Client: Which surface of the target does this nanobody cover?

Consultant: It covers a patch where helices meet the edge of a sheet on a NIPSNAP family protein from Dickeya.

Client: Here is the target: MSVFQLRTYTLKTAAAASQYAEIWYRHIESLKLFHIETHGVFRPQENDRQVVALVSYADGVDIQATTLAYMSSDAFHADMAGFEMAMIENVEETQLIALPASPLQ

And the starting nanobody: EVQLVESGGGLVQPGGSLRLSCAASGFILSLFGMSWVRQAPGKGLEWIGRINFAGSIKYNPSLKSLVTISRDNSKNTLYLQMNSLRAEDTATYYCARHKLFSHRIDYWGQGTTVTVSS

How do they meet?

Consultant: Numbering runs sequentially along each chain, without an antibody scheme. The binder's Leu31 and Phe32 in CDR1 and Leu100 in CDR3 gather around target Leu68. CDR2 meets the target's Met85 to Val91 stretch, and binder Phe101 spans helix and strands. All structures and binding changes here are computed, with none measured.

Client: What does the substitution L100D do?

Consultant: Binder Leu100 rests against target Gln64, Thr67 and Leu68. Predicted binding is far weaker with aspartate. No reliable pose emerges, probably because burying a charge against this helix is costly.

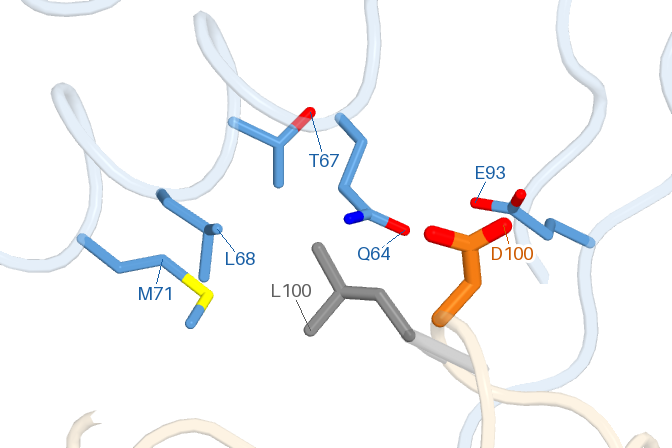
L100D overlaid on the earlier pose, with the old side chain gray, the new one orange and target residues, including Gln64, Thr67 and Leu68, blue. These views use one predicted model apiece and draw its polar contacts as dashes; some don't hold up in repeat predictions, and the text doesn't count them.

Client: And F53R, in CDR2?

Consultant: Phe53 nestles among target Met71, Met85, Ile88 and Val91. This candidate badly underperforms in silico and cannot be placed with confidence. Those nonpolar neighbours likely offer nothing to compensate arginine's charge.

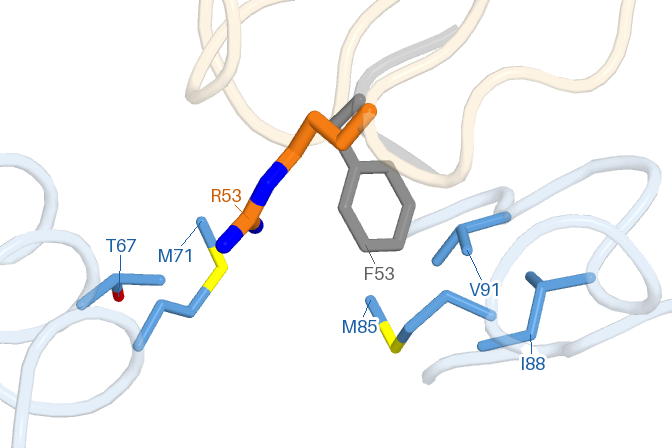
F53R overlaid on the earlier pose, among target Met71, Met85, Ile88 and Val91.

Client: What about L100M?

Consultant: This replaces the leucine lying on target Gln64, Thr67 and Leu68. It comes out far behind in the prediction, with uncertain contacts. Hydrophobicity alone seems insufficient, and a branched shape may matter.

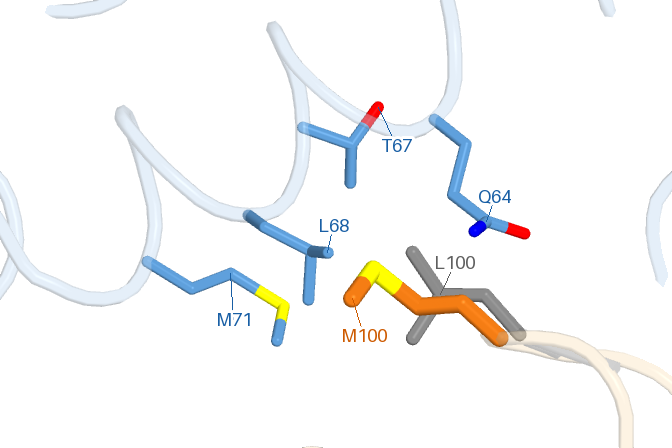
L100M overlaid on the earlier pose, beside target Gln64, Thr67 and Leu68.

Client: How does F101Y fare?

Consultant: Phe101, in CDR3, contacts target Arg7, Thr67, Met71, Val91 and Glu93. Tyrosine is predicted to bind much worse. No dependable pose results; perhaps the site cannot accommodate the added hydroxyl.

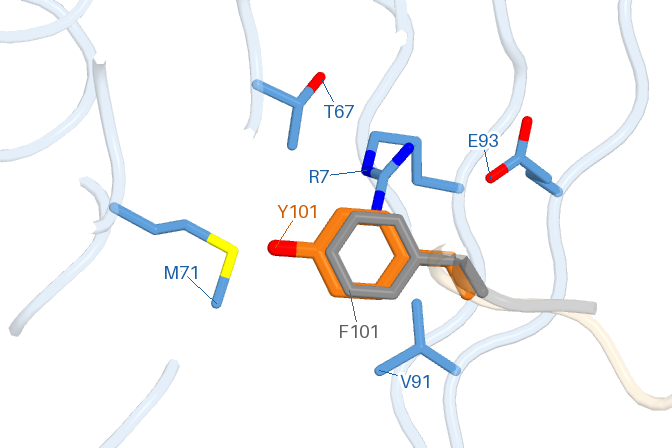
F101Y among target Arg7, Thr67, Met71, Val91 and Glu93.

Client: What happens with A54V?

Consultant: Ala54, in CDR2, touches target Met85 and Ile88 and shares a backbone hydrogen bond with Ala86. Valine is predicted to be highly damaging. Its placement is unresolved, but extra bulk could force those backbones apart.

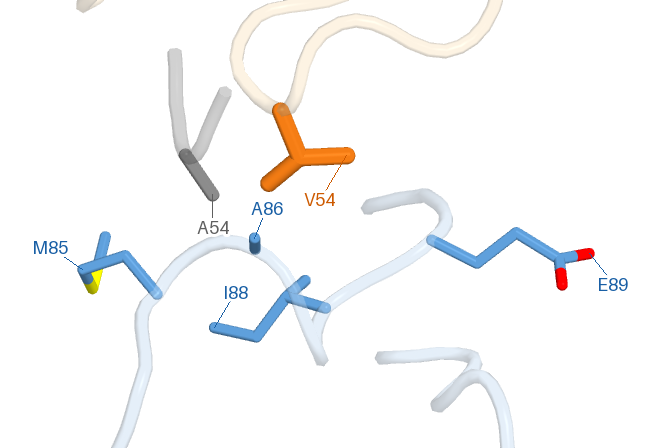
A54V beside target Met85, Ala86 and Ile88.

Client: And G55Q next door?

Consultant: Gly55 only grazes target Ala86. Predicted binding is much weaker, without a trustworthy pose. That faint contact explains little, though the loop may need glycine's backbone freedom.

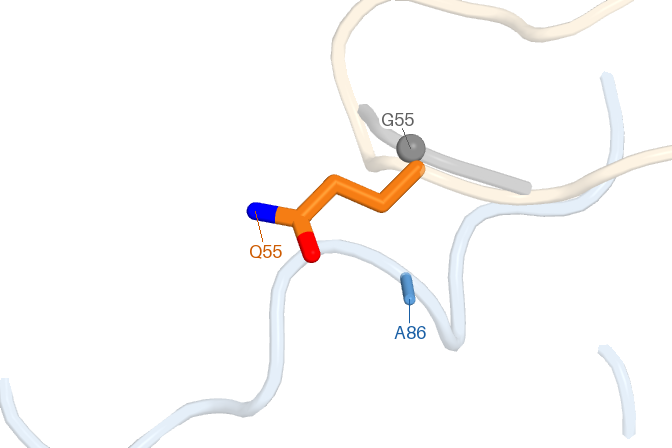
G55Q overlaid on the earlier pose, near target Ala86.

Client: What of S56D?

Consultant: Ser56, also in CDR2, brushes target Lys12, Ala86, Ile88 and Glu89. The candidate falls far behind in the prediction. Its contacts are uncertain, but repulsion from Glu89 might outweigh any attraction to Lys12.

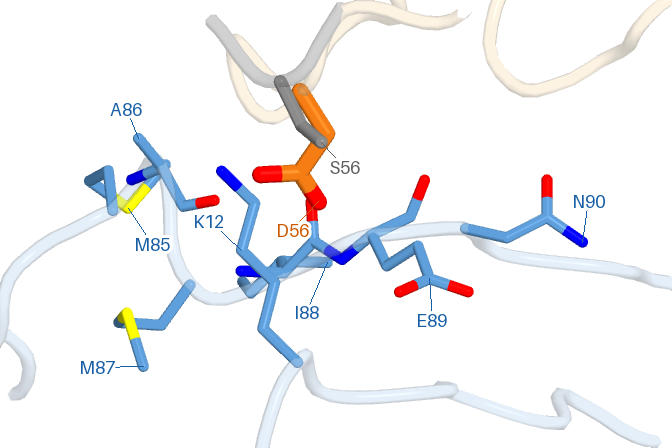
S56D overlaid on the earlier pose, near target Lys12, Ala86, Ile88 and Glu89.

Client: How about F53M?

Consultant: This removes the ring from among target Met71, Met85, Ile88 and Val91. Methionine is predicted to bind far worse, and no convincing arrangement appears. A flexible chain presumably fills this pocket less well than a flat ring.

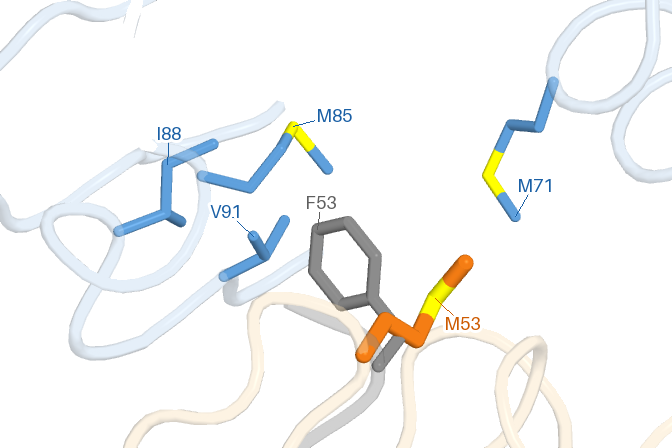
F53M overlaid on the earlier pose, among target Met71, Met85, Ile88 and Val91.

Client: What does G33S do?

Consultant: Gly33, in CDR1, has no consistent contact with the target. The candidate outperforms the starting design in silico and becomes the reference, the design that further substitutions build on. Serine makes no consistent contact either, but binder Phe32 now meets target Gln64, binder Phe101 pairs backbones with target Glu93, and binder His103 hydrogen-bonds to target Glu92. The effect looks indirect, perhaps through loop positioning.

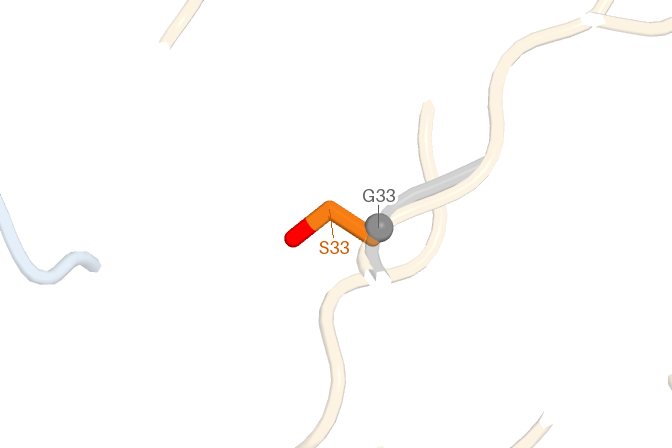
G33S, with no target residue close enough to draw.

Client: And F53Y on that reference?

Consultant: Phe53 occupies the pocket of target Met71, Met85, Ile88 and Val91. Predicted binding is far weaker with tyrosine, and the pose is unreliable. Alongside arginine and methionine, this suggests a pocket suited to a ring without polar additions.

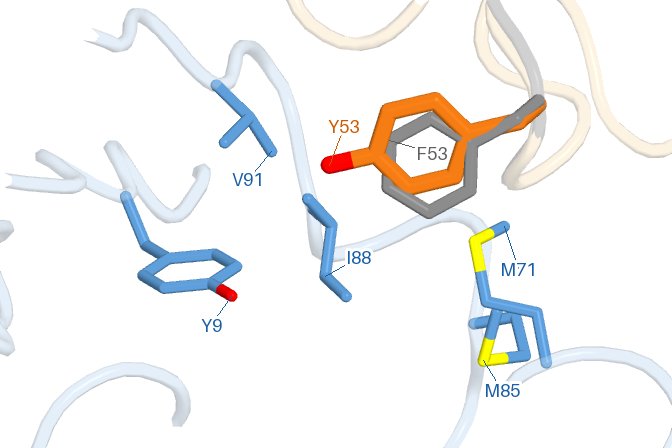
F53Y overlaid on the earlier pose, among target Tyr9, Met71, Met85, Ile88 and Val91.

Client: What about S102R?

Consultant: Ser102, in CDR3, lightly touches target Val91. Arginine underperforms by a wide margin in silico. With no credible pose, crowding against the target's strand is only a guess.

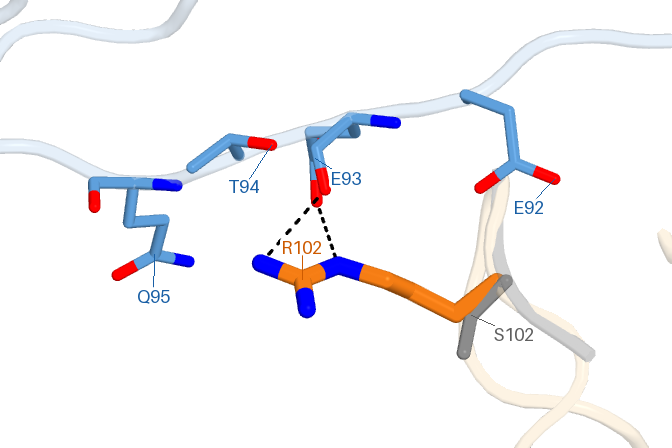
S102R near target Glu92, Glu93, Thr94 and Gln95.

Client: How does H103S compare?

Consultant: His103, in CDR3, leans on target Glu92 and hydrogen-bonds to it. Serine comes out ahead in the prediction and joins G33S in the reference. The residue now bonds to Glu92 through its backbone, an approach that a smaller side chain may ease.

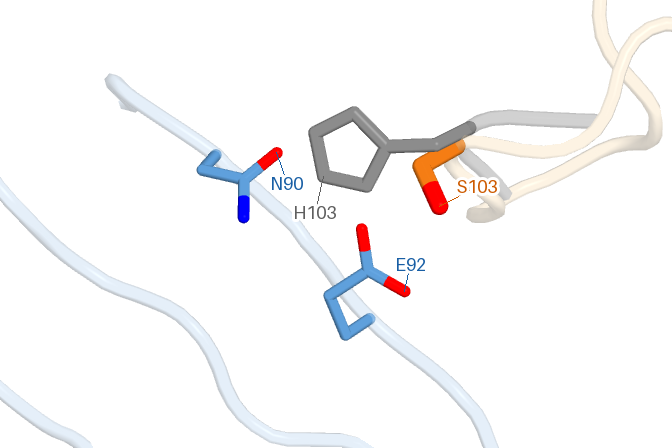
H103S beside target Asn90 and Glu92.

Client: And S103N at the same position?

Consultant: Ser103 holds that backbone hydrogen bond to target Glu92. Asparagine is predicted to bind worse, so serine stays. The bond gives way to a marginal contact, which fits a preference for a small residue here.

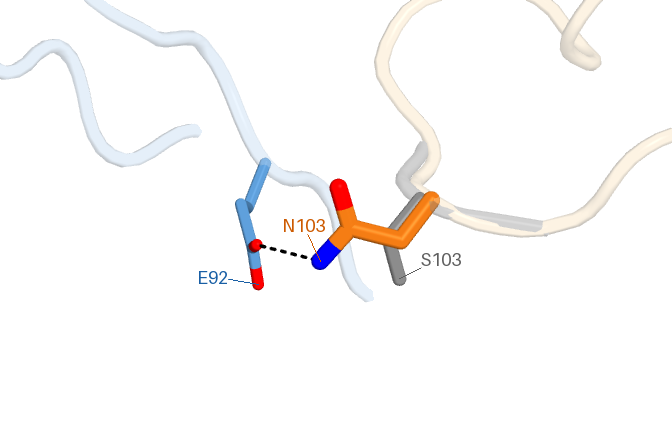
S103N beside target Glu92.

Client: What happens with S56F?

Consultant: Ser56 still just skims target Lys12, Ala86, Ile88 and Glu89. Phenylalanine is predicted to be advantageous and enters the reference. Its ring lies against Lys12 and Glu89, plausibly on the hydrocarbon portions of their side chains, which aspartate would cover poorly.

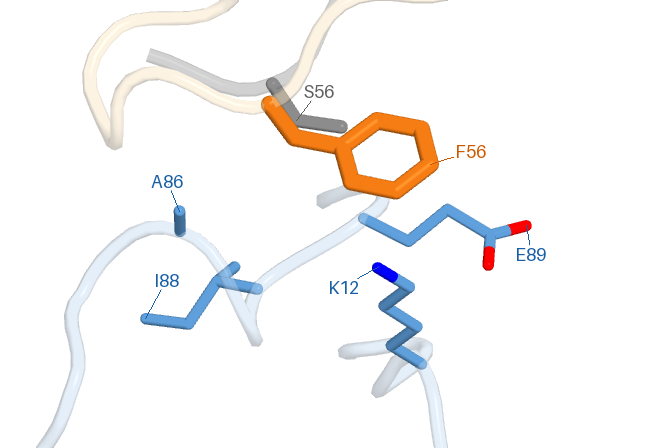
S56F near target Lys12, Ala86, Ile88 and Glu89.

Client: What does S102R do in this background?

Consultant: Ser102 now grazes target Val91 and Glu92. Predicted binding is weaker than for the reference. Arginine settles against target Glu93, but two hydrogen bonds disappear: binder Arg50 to target Asn90, and binder Ser103 to target Glu92. The new contact apparently fails to repay those losses.

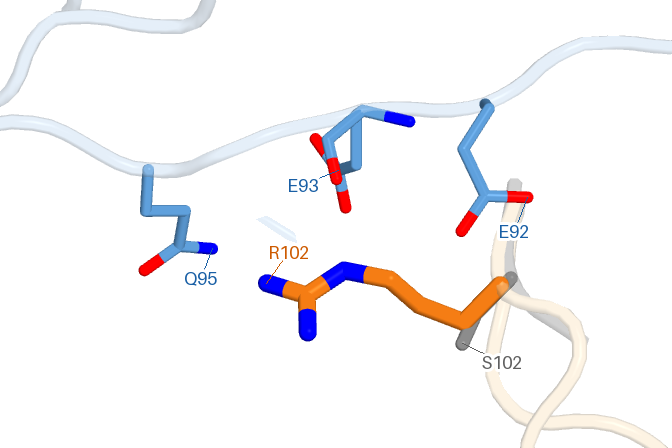
S102R near target Glu92, Glu93 and Gln95.

Client: How about F101R?

Consultant: Phe101 sits among target Arg7, Thr67, Met71, Val91 and Glu93, with its backbone bonded to that of Glu93. The substitution is predicted to be severely damaging, leaving no reliable pose. It likely sacrifices the ring's fit while bringing positive charge near Arg7.

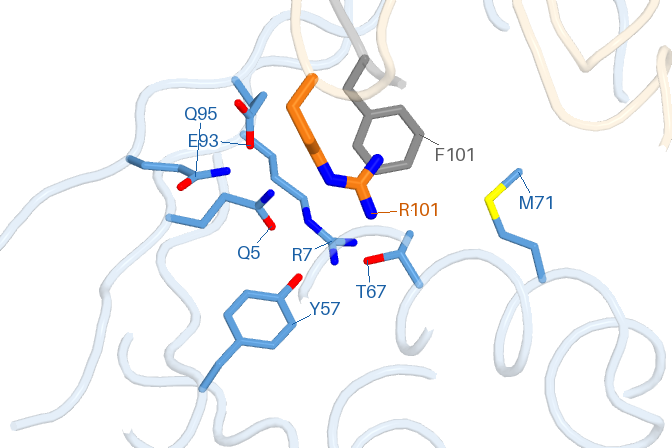
F101R overlaid on the earlier pose, near target Arg7, Thr67, Met71 and Glu93.

Client: And R97Y?

Consultant: Arg97, at the base of CDR3, scarcely reaches target Gln64. Tyrosine comes out far behind in the prediction, with the complex poorly defined. The contacts do not explain this, though arginine may support the loop's shape.

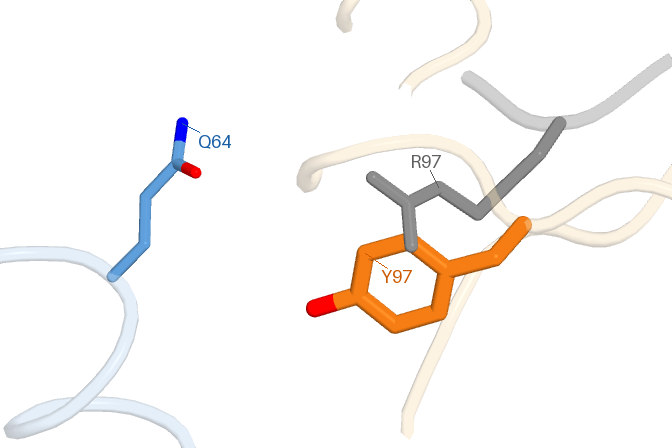
R97Y near target Gln64.

Client: What of L100I?

Consultant: Leu100 lies along target Gln64, Thr67 and Leu68. Isoleucine is predicted to be tolerated, with binding about unchanged, so the reference keeps leucine. It touches the same residues. Given aspartate and methionine, the site appears to prefer a branched hydrocarbon.

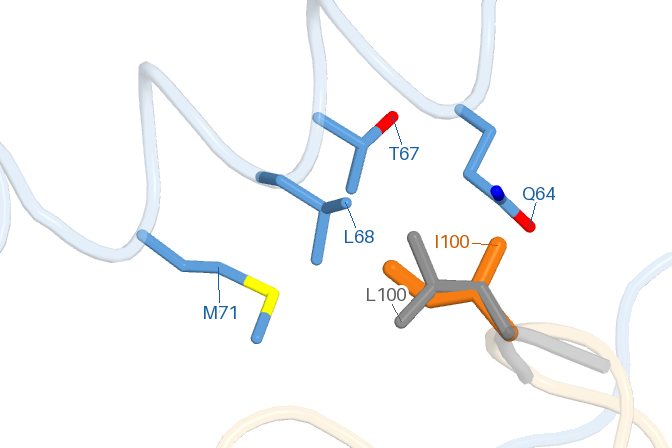
L100I beside target Gln64, Thr67, Leu68 and Met71.

Client: How does L31K fare?

Consultant: Leu31, in CDR1, presses on target Leu68 and Met71. The candidate underperforms the reference in silico. Lysine keeps the Leu68 contact but trades packing against Met71 for a hydrogen bond to its backbone, probably a poor exchange on a nonpolar surface.

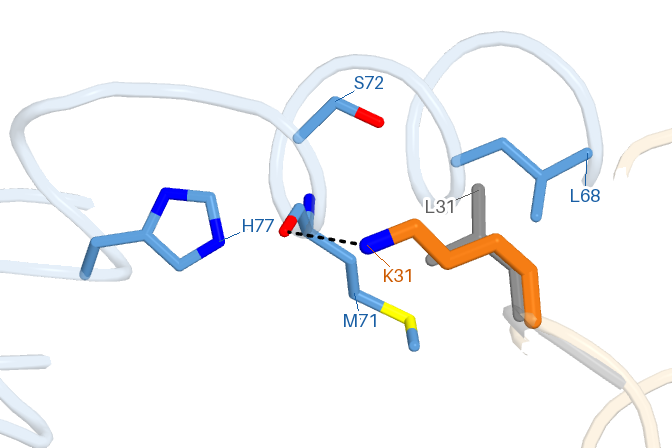
L31K near target Leu68, Met71, Ser72 and His77.

Client: Which design is best overall?

Consultant: The one carrying G33S, S56F and H103S. It is predicted to bind far better than the start, with a confidently modelled interface.

Its sequence is: EVQLVESGGGLVQPGGSLRLSCAASGFILSLFSMSWVRQAPGKGLEWIGRINFAGFIKYNPSLKSLVTISRDNSKNTLYLQMNSLRAEDTATYYCARHKLFSSRIDYWGQGTTVTVSS

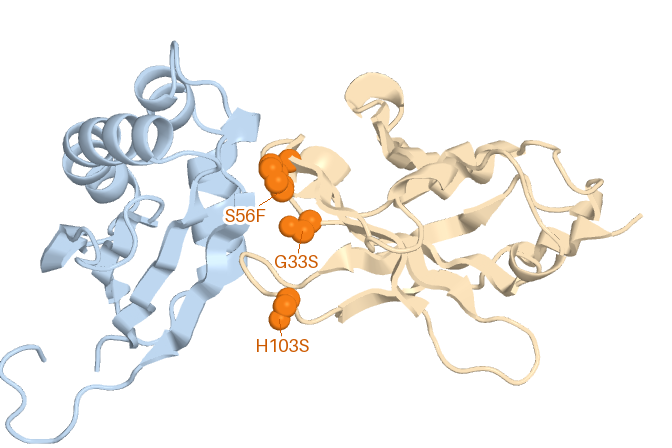
The final complex, with the target pale blue, the binder pale orange and the G33S, S56F and H103S side chains as orange spheres.

Client: So what does this target want from a binder?

Consultant: The predictions favor a closely fitted hydrophobic core. That means binder Phe53 among target Met71, Met85, Ile88 and Val91, and binder Phe101 between helix and strands. The helix around target Leu68 suits the binder's Leu31, Phe32 and either leucine or isoleucine at 100.

Around that core, they favor hydrogen bonds from binder Ala54, Asn52, Arg50 and Ser103 along the target's Ala86 to Glu92 stretch. Binder Phe56 adds packing on target Lys12 and Glu89, while binder Ser33 seems to help indirectly.

On the binder, they argue against charge at 31, 53, 56, 100 or 101, tyrosine in place of either core phenylalanine or Arg97, methionine at 53 or 100, and larger side chains at 54, 55, 102 or 103.